Designing a minibinder for acetolactate synthase

The target is acetolactate synthase from Rhodobacterales.

Target sequence: MAAAEDGSRVVGGSGEAVQVPSGQTVTLQDVVWNVPGPEGMTLRFRFVAPAIADGGGTDFEAASADMQHLCDSYAIPRLSEFGAGPATVVISLSAAPVEFGAAAPDIRQYFESYSVVDGRCEWEMF

Starting binder sequence: QLIIITFGGADGLGVIIIDLKTGKYYKMDIMSSSSDVDEDEVKEVVKDTVEDFKKNDKDIKDLQKDLKEELEDKFGVEFFIEFSERSLN

All complexes described here are computed models, and every binding outcome is a prediction drawn from them rather than a measurement.

1. Will the target be bound less tightly after F83Y in the binder? No, it is predicted to be bound about as tightly as by the starting design. F83, on the binder's fourth strand, only grazes target Q109 and F111, and tyrosine adds just a faint touch on target Y110. Nearby, binder S84 settles against Y110, and a hydrogen bond to the Q109 backbone passes from S84 to binder E85. These exchanges bring no clear benefit, so the starting design is retained.

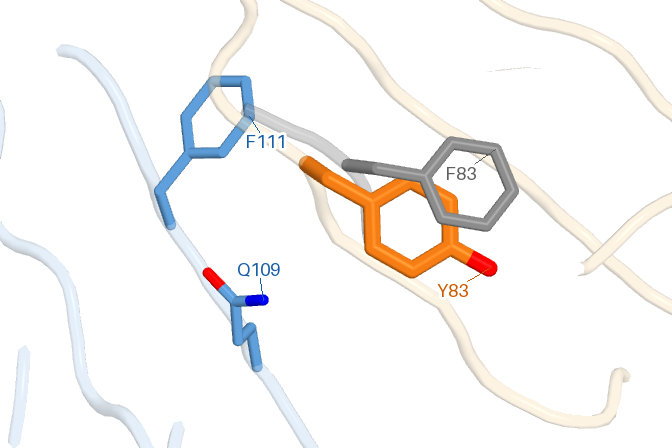
F83Y beside target Q109 and F111, with the old side chain in gray, the new one in orange and target residues in blue. Each close-up shows one of several predicted models, with close polar atoms joined by dashes; the description keeps to bonds found in a majority of the models.

2. How would binding to the target shift if the binder took on V37I? It would probably not shift, according to the model. Valine and isoleucine at this loop position both lie against target M1 and form a backbone hydrogen bond with it. That bond uses no side-chain atoms, and the extra carbon finds no new partner, which may explain the indifference. V37 stays.

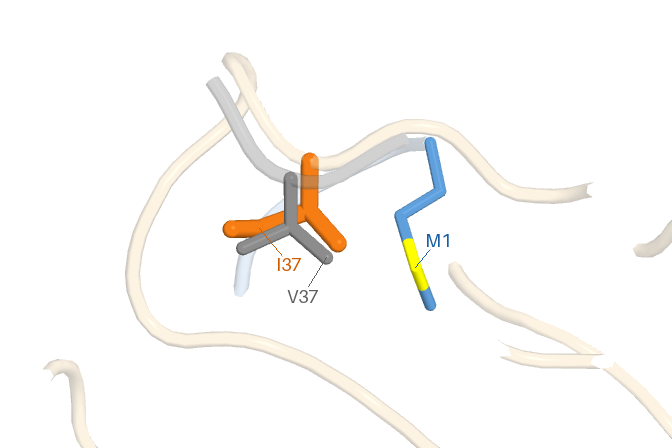
V37I beside target M1.

3. Would G8K likely compromise the hold of the binder on the target? Unlikely; the hold is predicted to tighten. Neither glycine nor lysine at this first-strand position makes a lasting contact with the target, and the only gain is elsewhere, where binder S84 meets target Y110. Glycine is very flexible and generally suits strands poorly, so lysine may help by steadying the binder's sheet. G8K is carried forward in the best design so far.

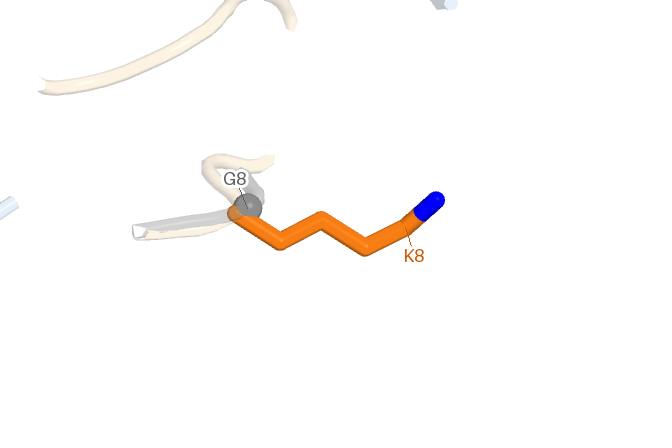
G8K, with no target residue close enough to be drawn.

4. Tell me whether F83Y affects how the binder binds the target now that G8K is present. It seems to: predicted binding weakens sharply. F83 still only skims target Q109 and F111, but with tyrosine the binder can no longer be placed reliably on the target. Such slight contacts do not explain the loss. Comparison with step 1 suggests that a substitution tolerated in one sequence can be costly in a close relative. F83 stays.

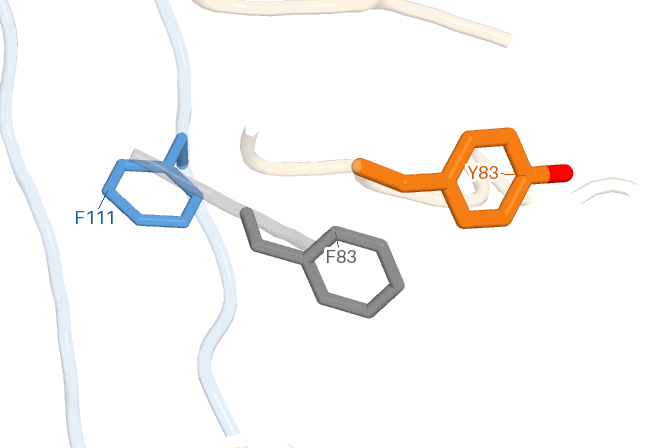
F83Y beside target F111.

5. True or false: Y25E makes the design a weaker binder of the target. True, it is predicted to become much weaker. Y25, on the binder's third strand, brushes target M125, whereas glutamate has no steady partner. Binder R86 gains a salt bridge to target E112, but binder V37 loses its hydrogen bond to target M1, binder E39 leaves M1, and binder S84 loses its bond to target Q109. These scattered effects suggest that the aromatic residue supports the binder's own structure. Y25 is kept.

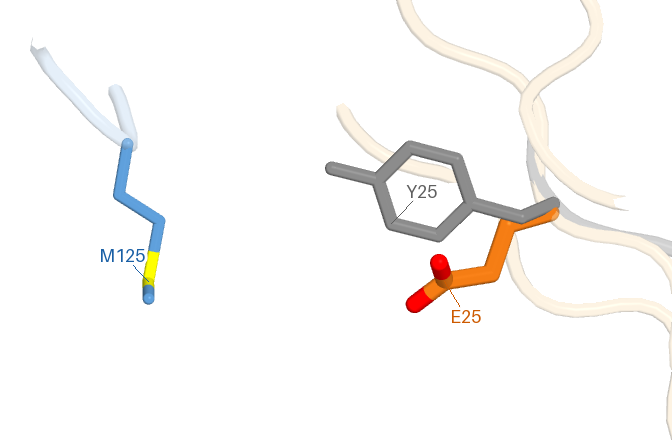
Y25E beside target M125.

6. Will the target be bound less tightly after I81L? Yes, less tightly in the prediction. This fourth-strand position forms a backbone hydrogen bond with target G101 both before and after, and the only loss is the contact of binder E39 with target M1. Isoleucine branches next to the backbone and tends to favor strands more than leucine does, so it may hold this segment in better shape. The substitution is dropped.

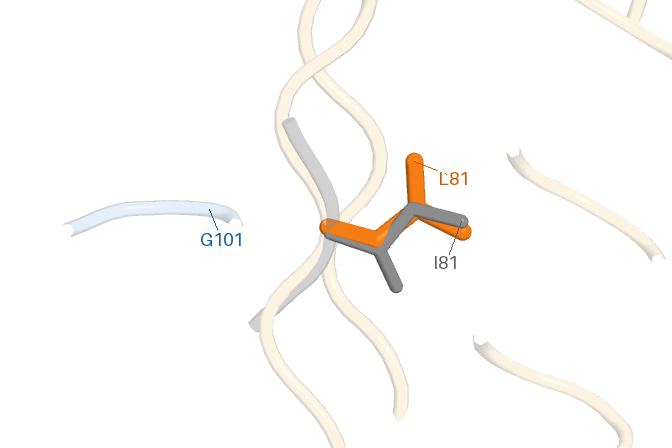
I81L beside target G101.

7. How would binding shift if the binder took on F80I? It is expected to weaken a great deal. Like phenylalanine, isoleucine at this fourth-strand position rests on target F100 and G101. Around it, however, binder M31 loses contact with F100, and binder I81 and Q64 lose their hydrogen bonds to the backbone of target G101 and A102, respectively. A salt bridge from binder R86 to target E112 does not compensate. The broad ring probably helps seat this whole target loop, and F80 is retained.

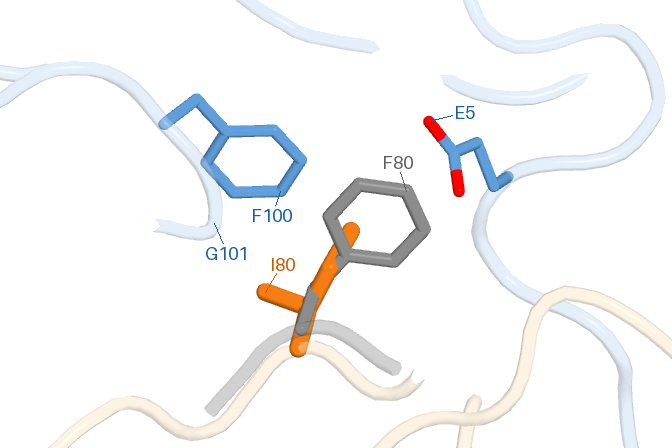
F80I beside target E5, F100 and G101.

8. Would I30V likely compromise the binder's hold on the target? Yes, the modelled hold is severely compromised. I30, on the binder's third strand, has only a glancing contact with target M1, which the shorter valine does not maintain. Binder R86 meanwhile gains a salt bridge to target E112. The contacts do not account for so large an effect, though removing a carbon could leave a gap within the binder. I30 stays.

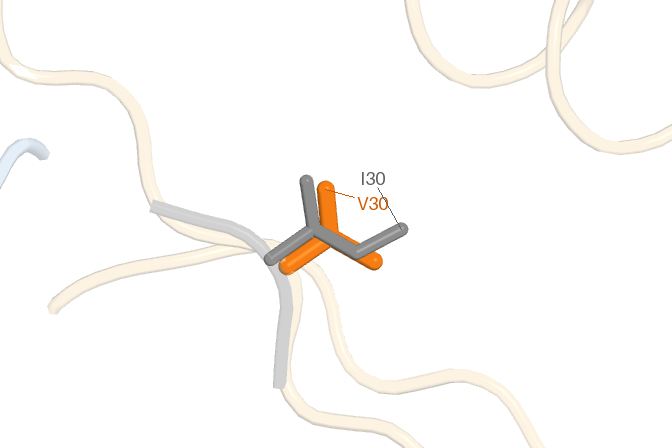
I30V, with no target residue near enough to appear.

9. Tell me whether V42I affects how the binder binds the target. It seems to: computed binding weakens. V42, in the binder's first helix, sits against target M1, while isoleucine makes no steady contact. M1 also loses its hydrogen bond to binder V37 and its contact with binder E39, and binder S84 loses its bond to target Q109. The larger side chain may disturb the niche holding the start of the target chain in this design. V42 is kept.

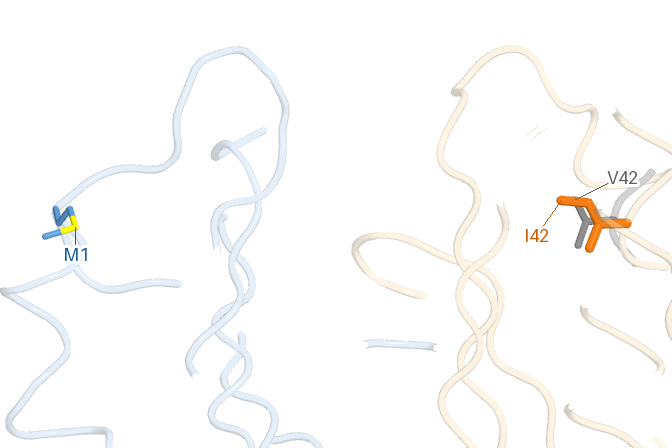
V42I beside target M1.

10. True or false: K68P makes the design a weaker binder of the target. True, it becomes far weaker in the prediction. K68, in the binder's second helix, only lightly meets target G101, yet the proline variant has no dependable placement on the target. Proline lacks the backbone hydrogen needed to continue a helix, so damage to the fold is a likelier cause than the loss of that marginal contact. The substitution is discarded.

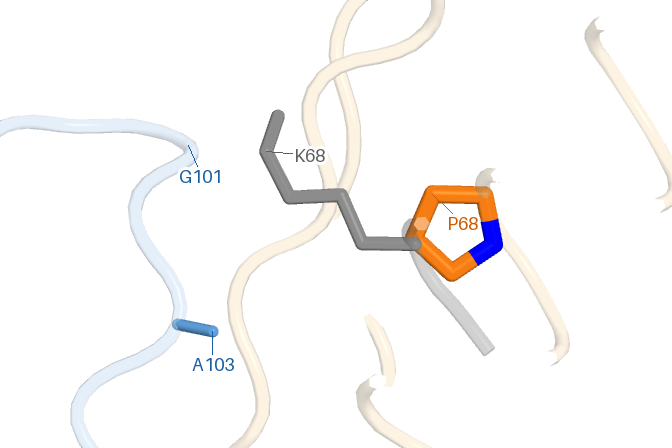
K68P beside target G101 and A103.

11. Will the target be bound less tightly after D62S? Yes, it is predicted to be bound less tightly. Aspartate and serine at this second-helix position both just graze target P105, and binder R86 gains a salt bridge to target E112, so the contacts leave the decline unexplained. The same bridge appears in steps 5, 7 and 8, a reminder that a new ion pair need not signal a better design. D62 stays.

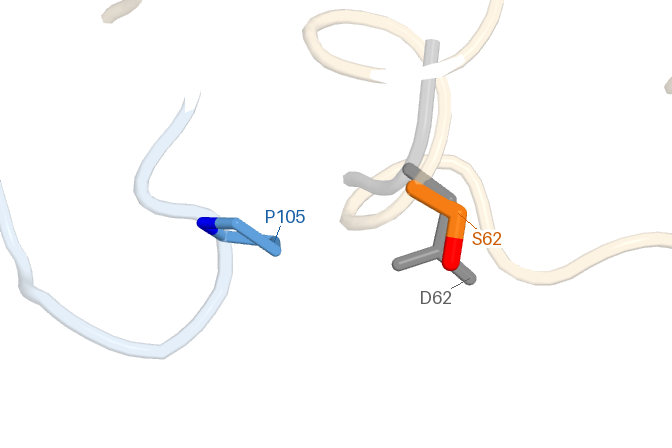
D62S beside target P105.

12. How would binding shift if the binder took on I16R? It would probably strengthen, the model indicates. I16, on the binder's second strand, lies against target M125 and F126. Arginine gives up M125 but keeps F126, hydrogen-bonds to its backbone and reaches target F111. Its long side chain plausibly suits this spot by covering aromatic rings while offering a polar tip.

Binder F7 also leaves M125, and binder K27 trades its contacts with M125 and F126 for a hydrogen bond to the F111 backbone. Binder D29 and K61 nestle against target R44 and P105, respectively. The best design so far now carries G8K+I16R.

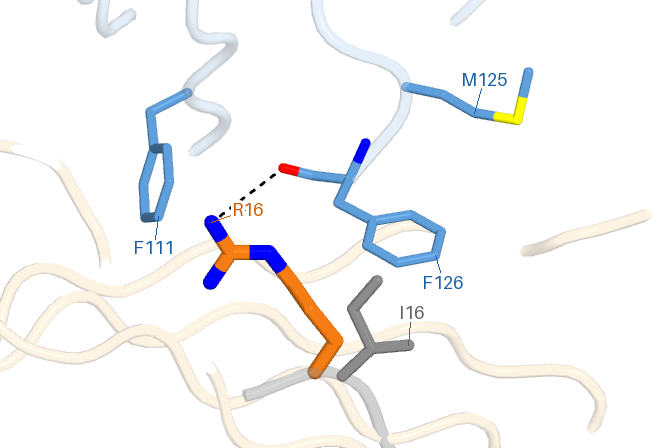
I16R beside target F111, M125 and F126.

13. Would E85G likely compromise the binder's hold on the target? Yes, the predicted hold loosens. E85, on the binder's fourth strand, forms a salt bridge and a hydrogen bond with target R108 and pairs its backbone with target Q109. Glycine keeps only the Q109 pairing. Binder R16 also slips off target F111, and binder K61 off target P105. Both the missing charge and a more flexible strand could contribute. E85 is retained.

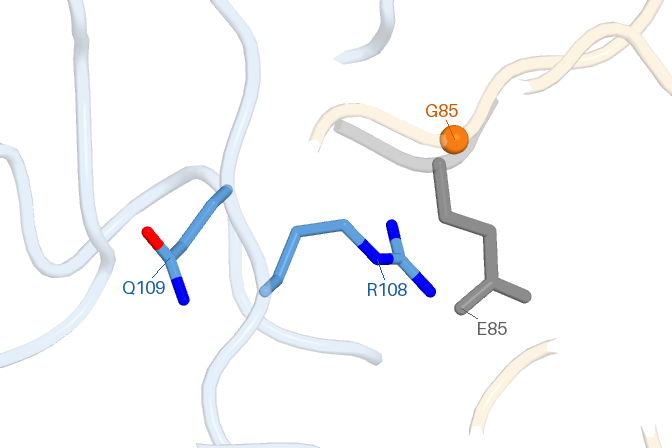
E85G beside target R108 and Q109.

14. Tell me whether V42I affects binding now that I16R is present. It doesn't appear to: predicted binding is about level. Position 42 again loses target M1, and this time target A4 loses its hydrogen bond to binder S32 and its contact with binder F80. Unlike in step 9, the best design so far already lacks the M1 contacts of binder V37 and E39, so there may be less to disrupt. With no gain, the substitution is left out.

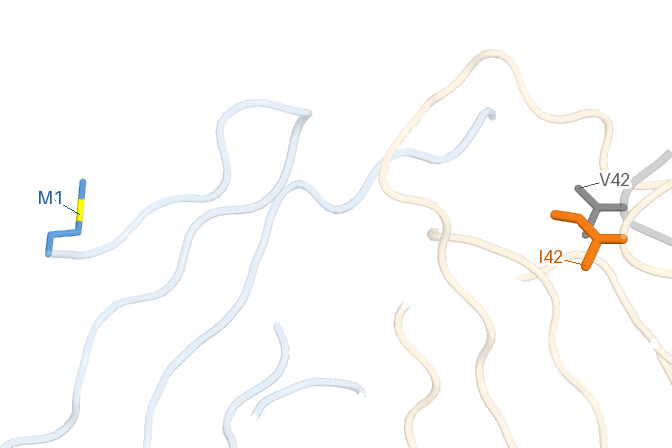
V42I shown with target M1.

15. True or false: S33D makes the design a weaker binder of the target. False; its computed binding hardly moves. S33, in a binder loop, rests on target E5 and pairs its backbone with target D6. Aspartate merely brushes target A3, perhaps because those acidic residues repel it. Binder S32 and F80 lose their links to target A4, and binder V42 leaves target M1. These contacts near the start of the target chain seem dispensable here, but nothing improves, so S33 stays.

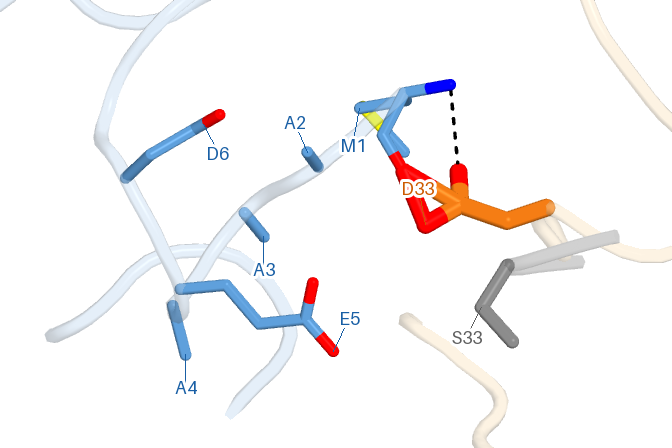
S33D beside target M1, A2, A3, A4, E5 and D6.

16. Will the target be bound less tightly after F80P? Yes, far less tightly according to the model. Binder F80 now lies against target A4, E5, F100 and G101, and proline holds none of them. The binder shifts on the target, separating its R16 from target F126, its S32 from target A4 and its V42 from target M1. Proline both removes the aromatic surface and probably distorts the strand. It is not adopted.

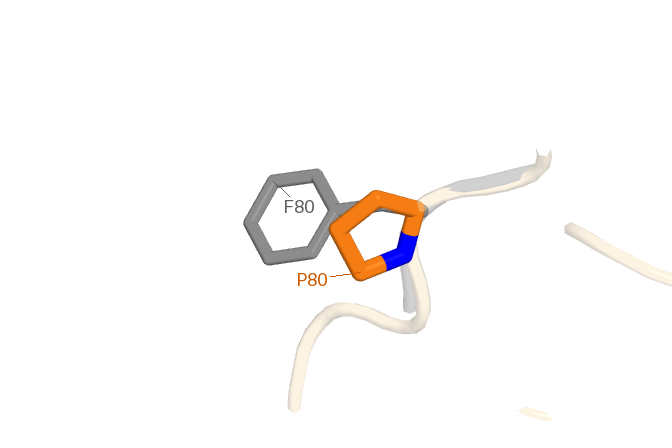
F80P, with the old binder laid onto the new pose and no target residue close enough to be drawn.

17. How would binding shift if the binder took on D29N? It is predicted to weaken. D29, on the binder's third strand, touches target R44 and F111 and forms a salt bridge with R44. Asparagine is similar in size but neutral, and keeps only F111, which suggests that the charge matters. Binder E82 also loses its salt bridge to target R46, and binder R16 and K61 leave target F111 and P105. New hydrogen bonds to target M1, E5 and A104 do not make up the difference. D29 stays.

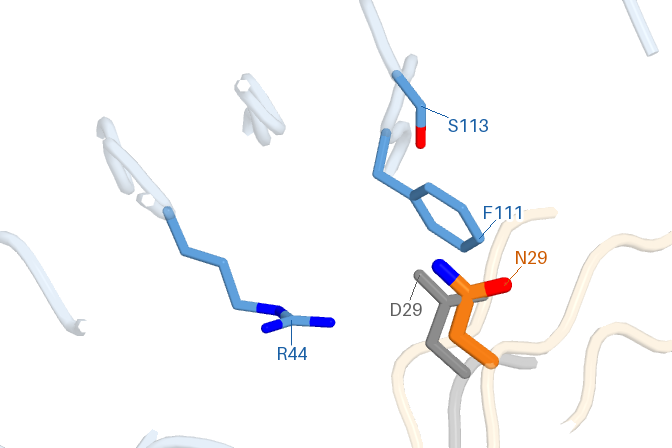
D29N beside target R44, F111 and S113.

18. Would F80V likely compromise the binder's hold on the target? Yes, a looser hold is expected. Valine still meets target F100 and G101 but no longer reaches target A4 and E5. Binder Q64 and K68 gain hydrogen bonds to the target backbone, while binder R16, D29 and M31 lose close packing with target F111, R44 and F100, respectively. As with isoleucine in step 7, a smaller hydrophobic group seems unable to stand in for the ring. F80 is kept.

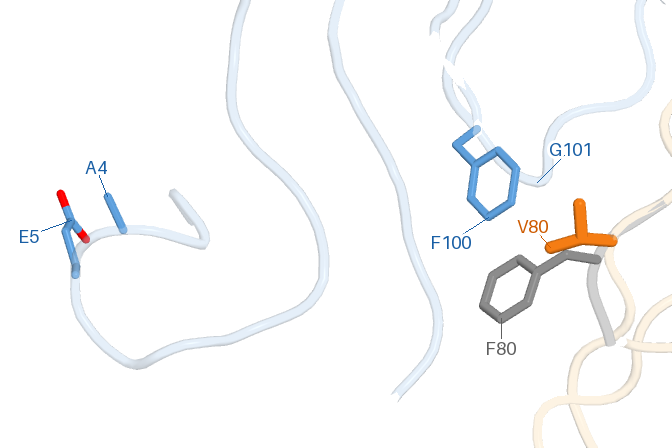
F80V beside target A4, E5, F100 and G101.

19. Tell me whether D29E affects how the binder binds the target. It seems to: predicted binding weakens greatly. Glutamate preserves the salt bridge to target R44 and the contact with target F111, but no longer lies snugly against R44. Binder R16, S32 and K61 lose their links to target F111, A4 and P105, despite new hydrogen bonds from binder D11 and R16. Together with step 17, this suggests that the site needs aspartate's short reach as well as its charge. D29 is retained.

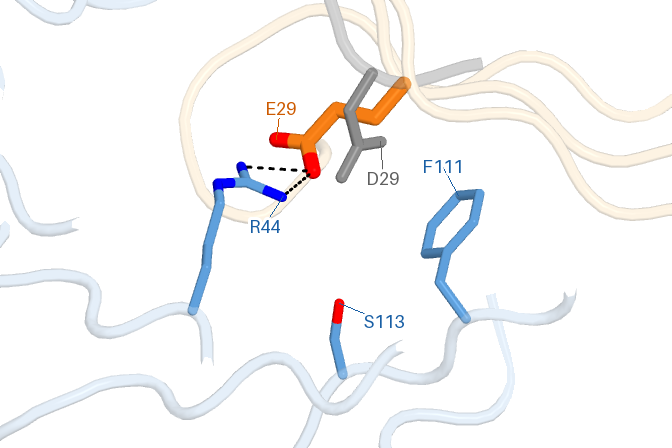
D29E beside target R44, F111 and S113.

The best design overall carries G8K+I16R. It is predicted to bind far better than the starting design, and its interface is modelled with confidence.

Final binder sequence: QLIIITFKGADGLGVRIIDLKTGKYYKMDIMSSSSDVDEDEVKEVVKDTVEDFKKNDKDIKDLQKDLKEELEDKFGVEFFIEFSERSLN

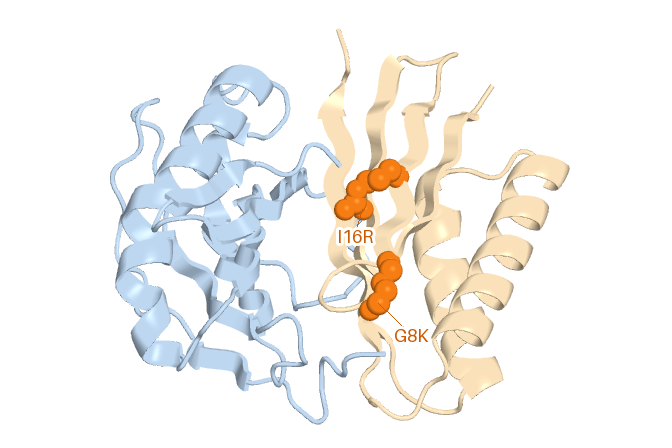
The whole final complex, with the target in pale blue, the binder in pale orange and the side chains changed by G8K+I16R as orange spheres.

The predictions favor a binder that covers the target's aromatic residues F100, F111 and F126 and matches the charges around them. At binder position 16, arginine is preferred to isoleucine, apparently because it combines contact with the rings and a hydrogen bond. Position 80 favors phenylalanine against target F100 and G101, over isoleucine, valine or proline. Position 29 favors the short, acidic aspartate opposite target R44, and position 85 favors glutamate over glycine opposite target R108. Binder D11, K27 and E82 add salt bridges to target R44, E112 and R46, although no substitution tests them.

Positions whose side chains make little contact also count. The predictions favor lysine over glycine at binder position 8, along with keeping Y25, I30, D62 and I81, possibly to preserve the fold. They argue against proline at positions 68 and 80 and against assuming that a similar side chain is a safe replacement. F83Y and V42I are neutral at best and harmful in some sequences, while the loop substitutions S33D and V37I are tolerated but bring no predicted gain.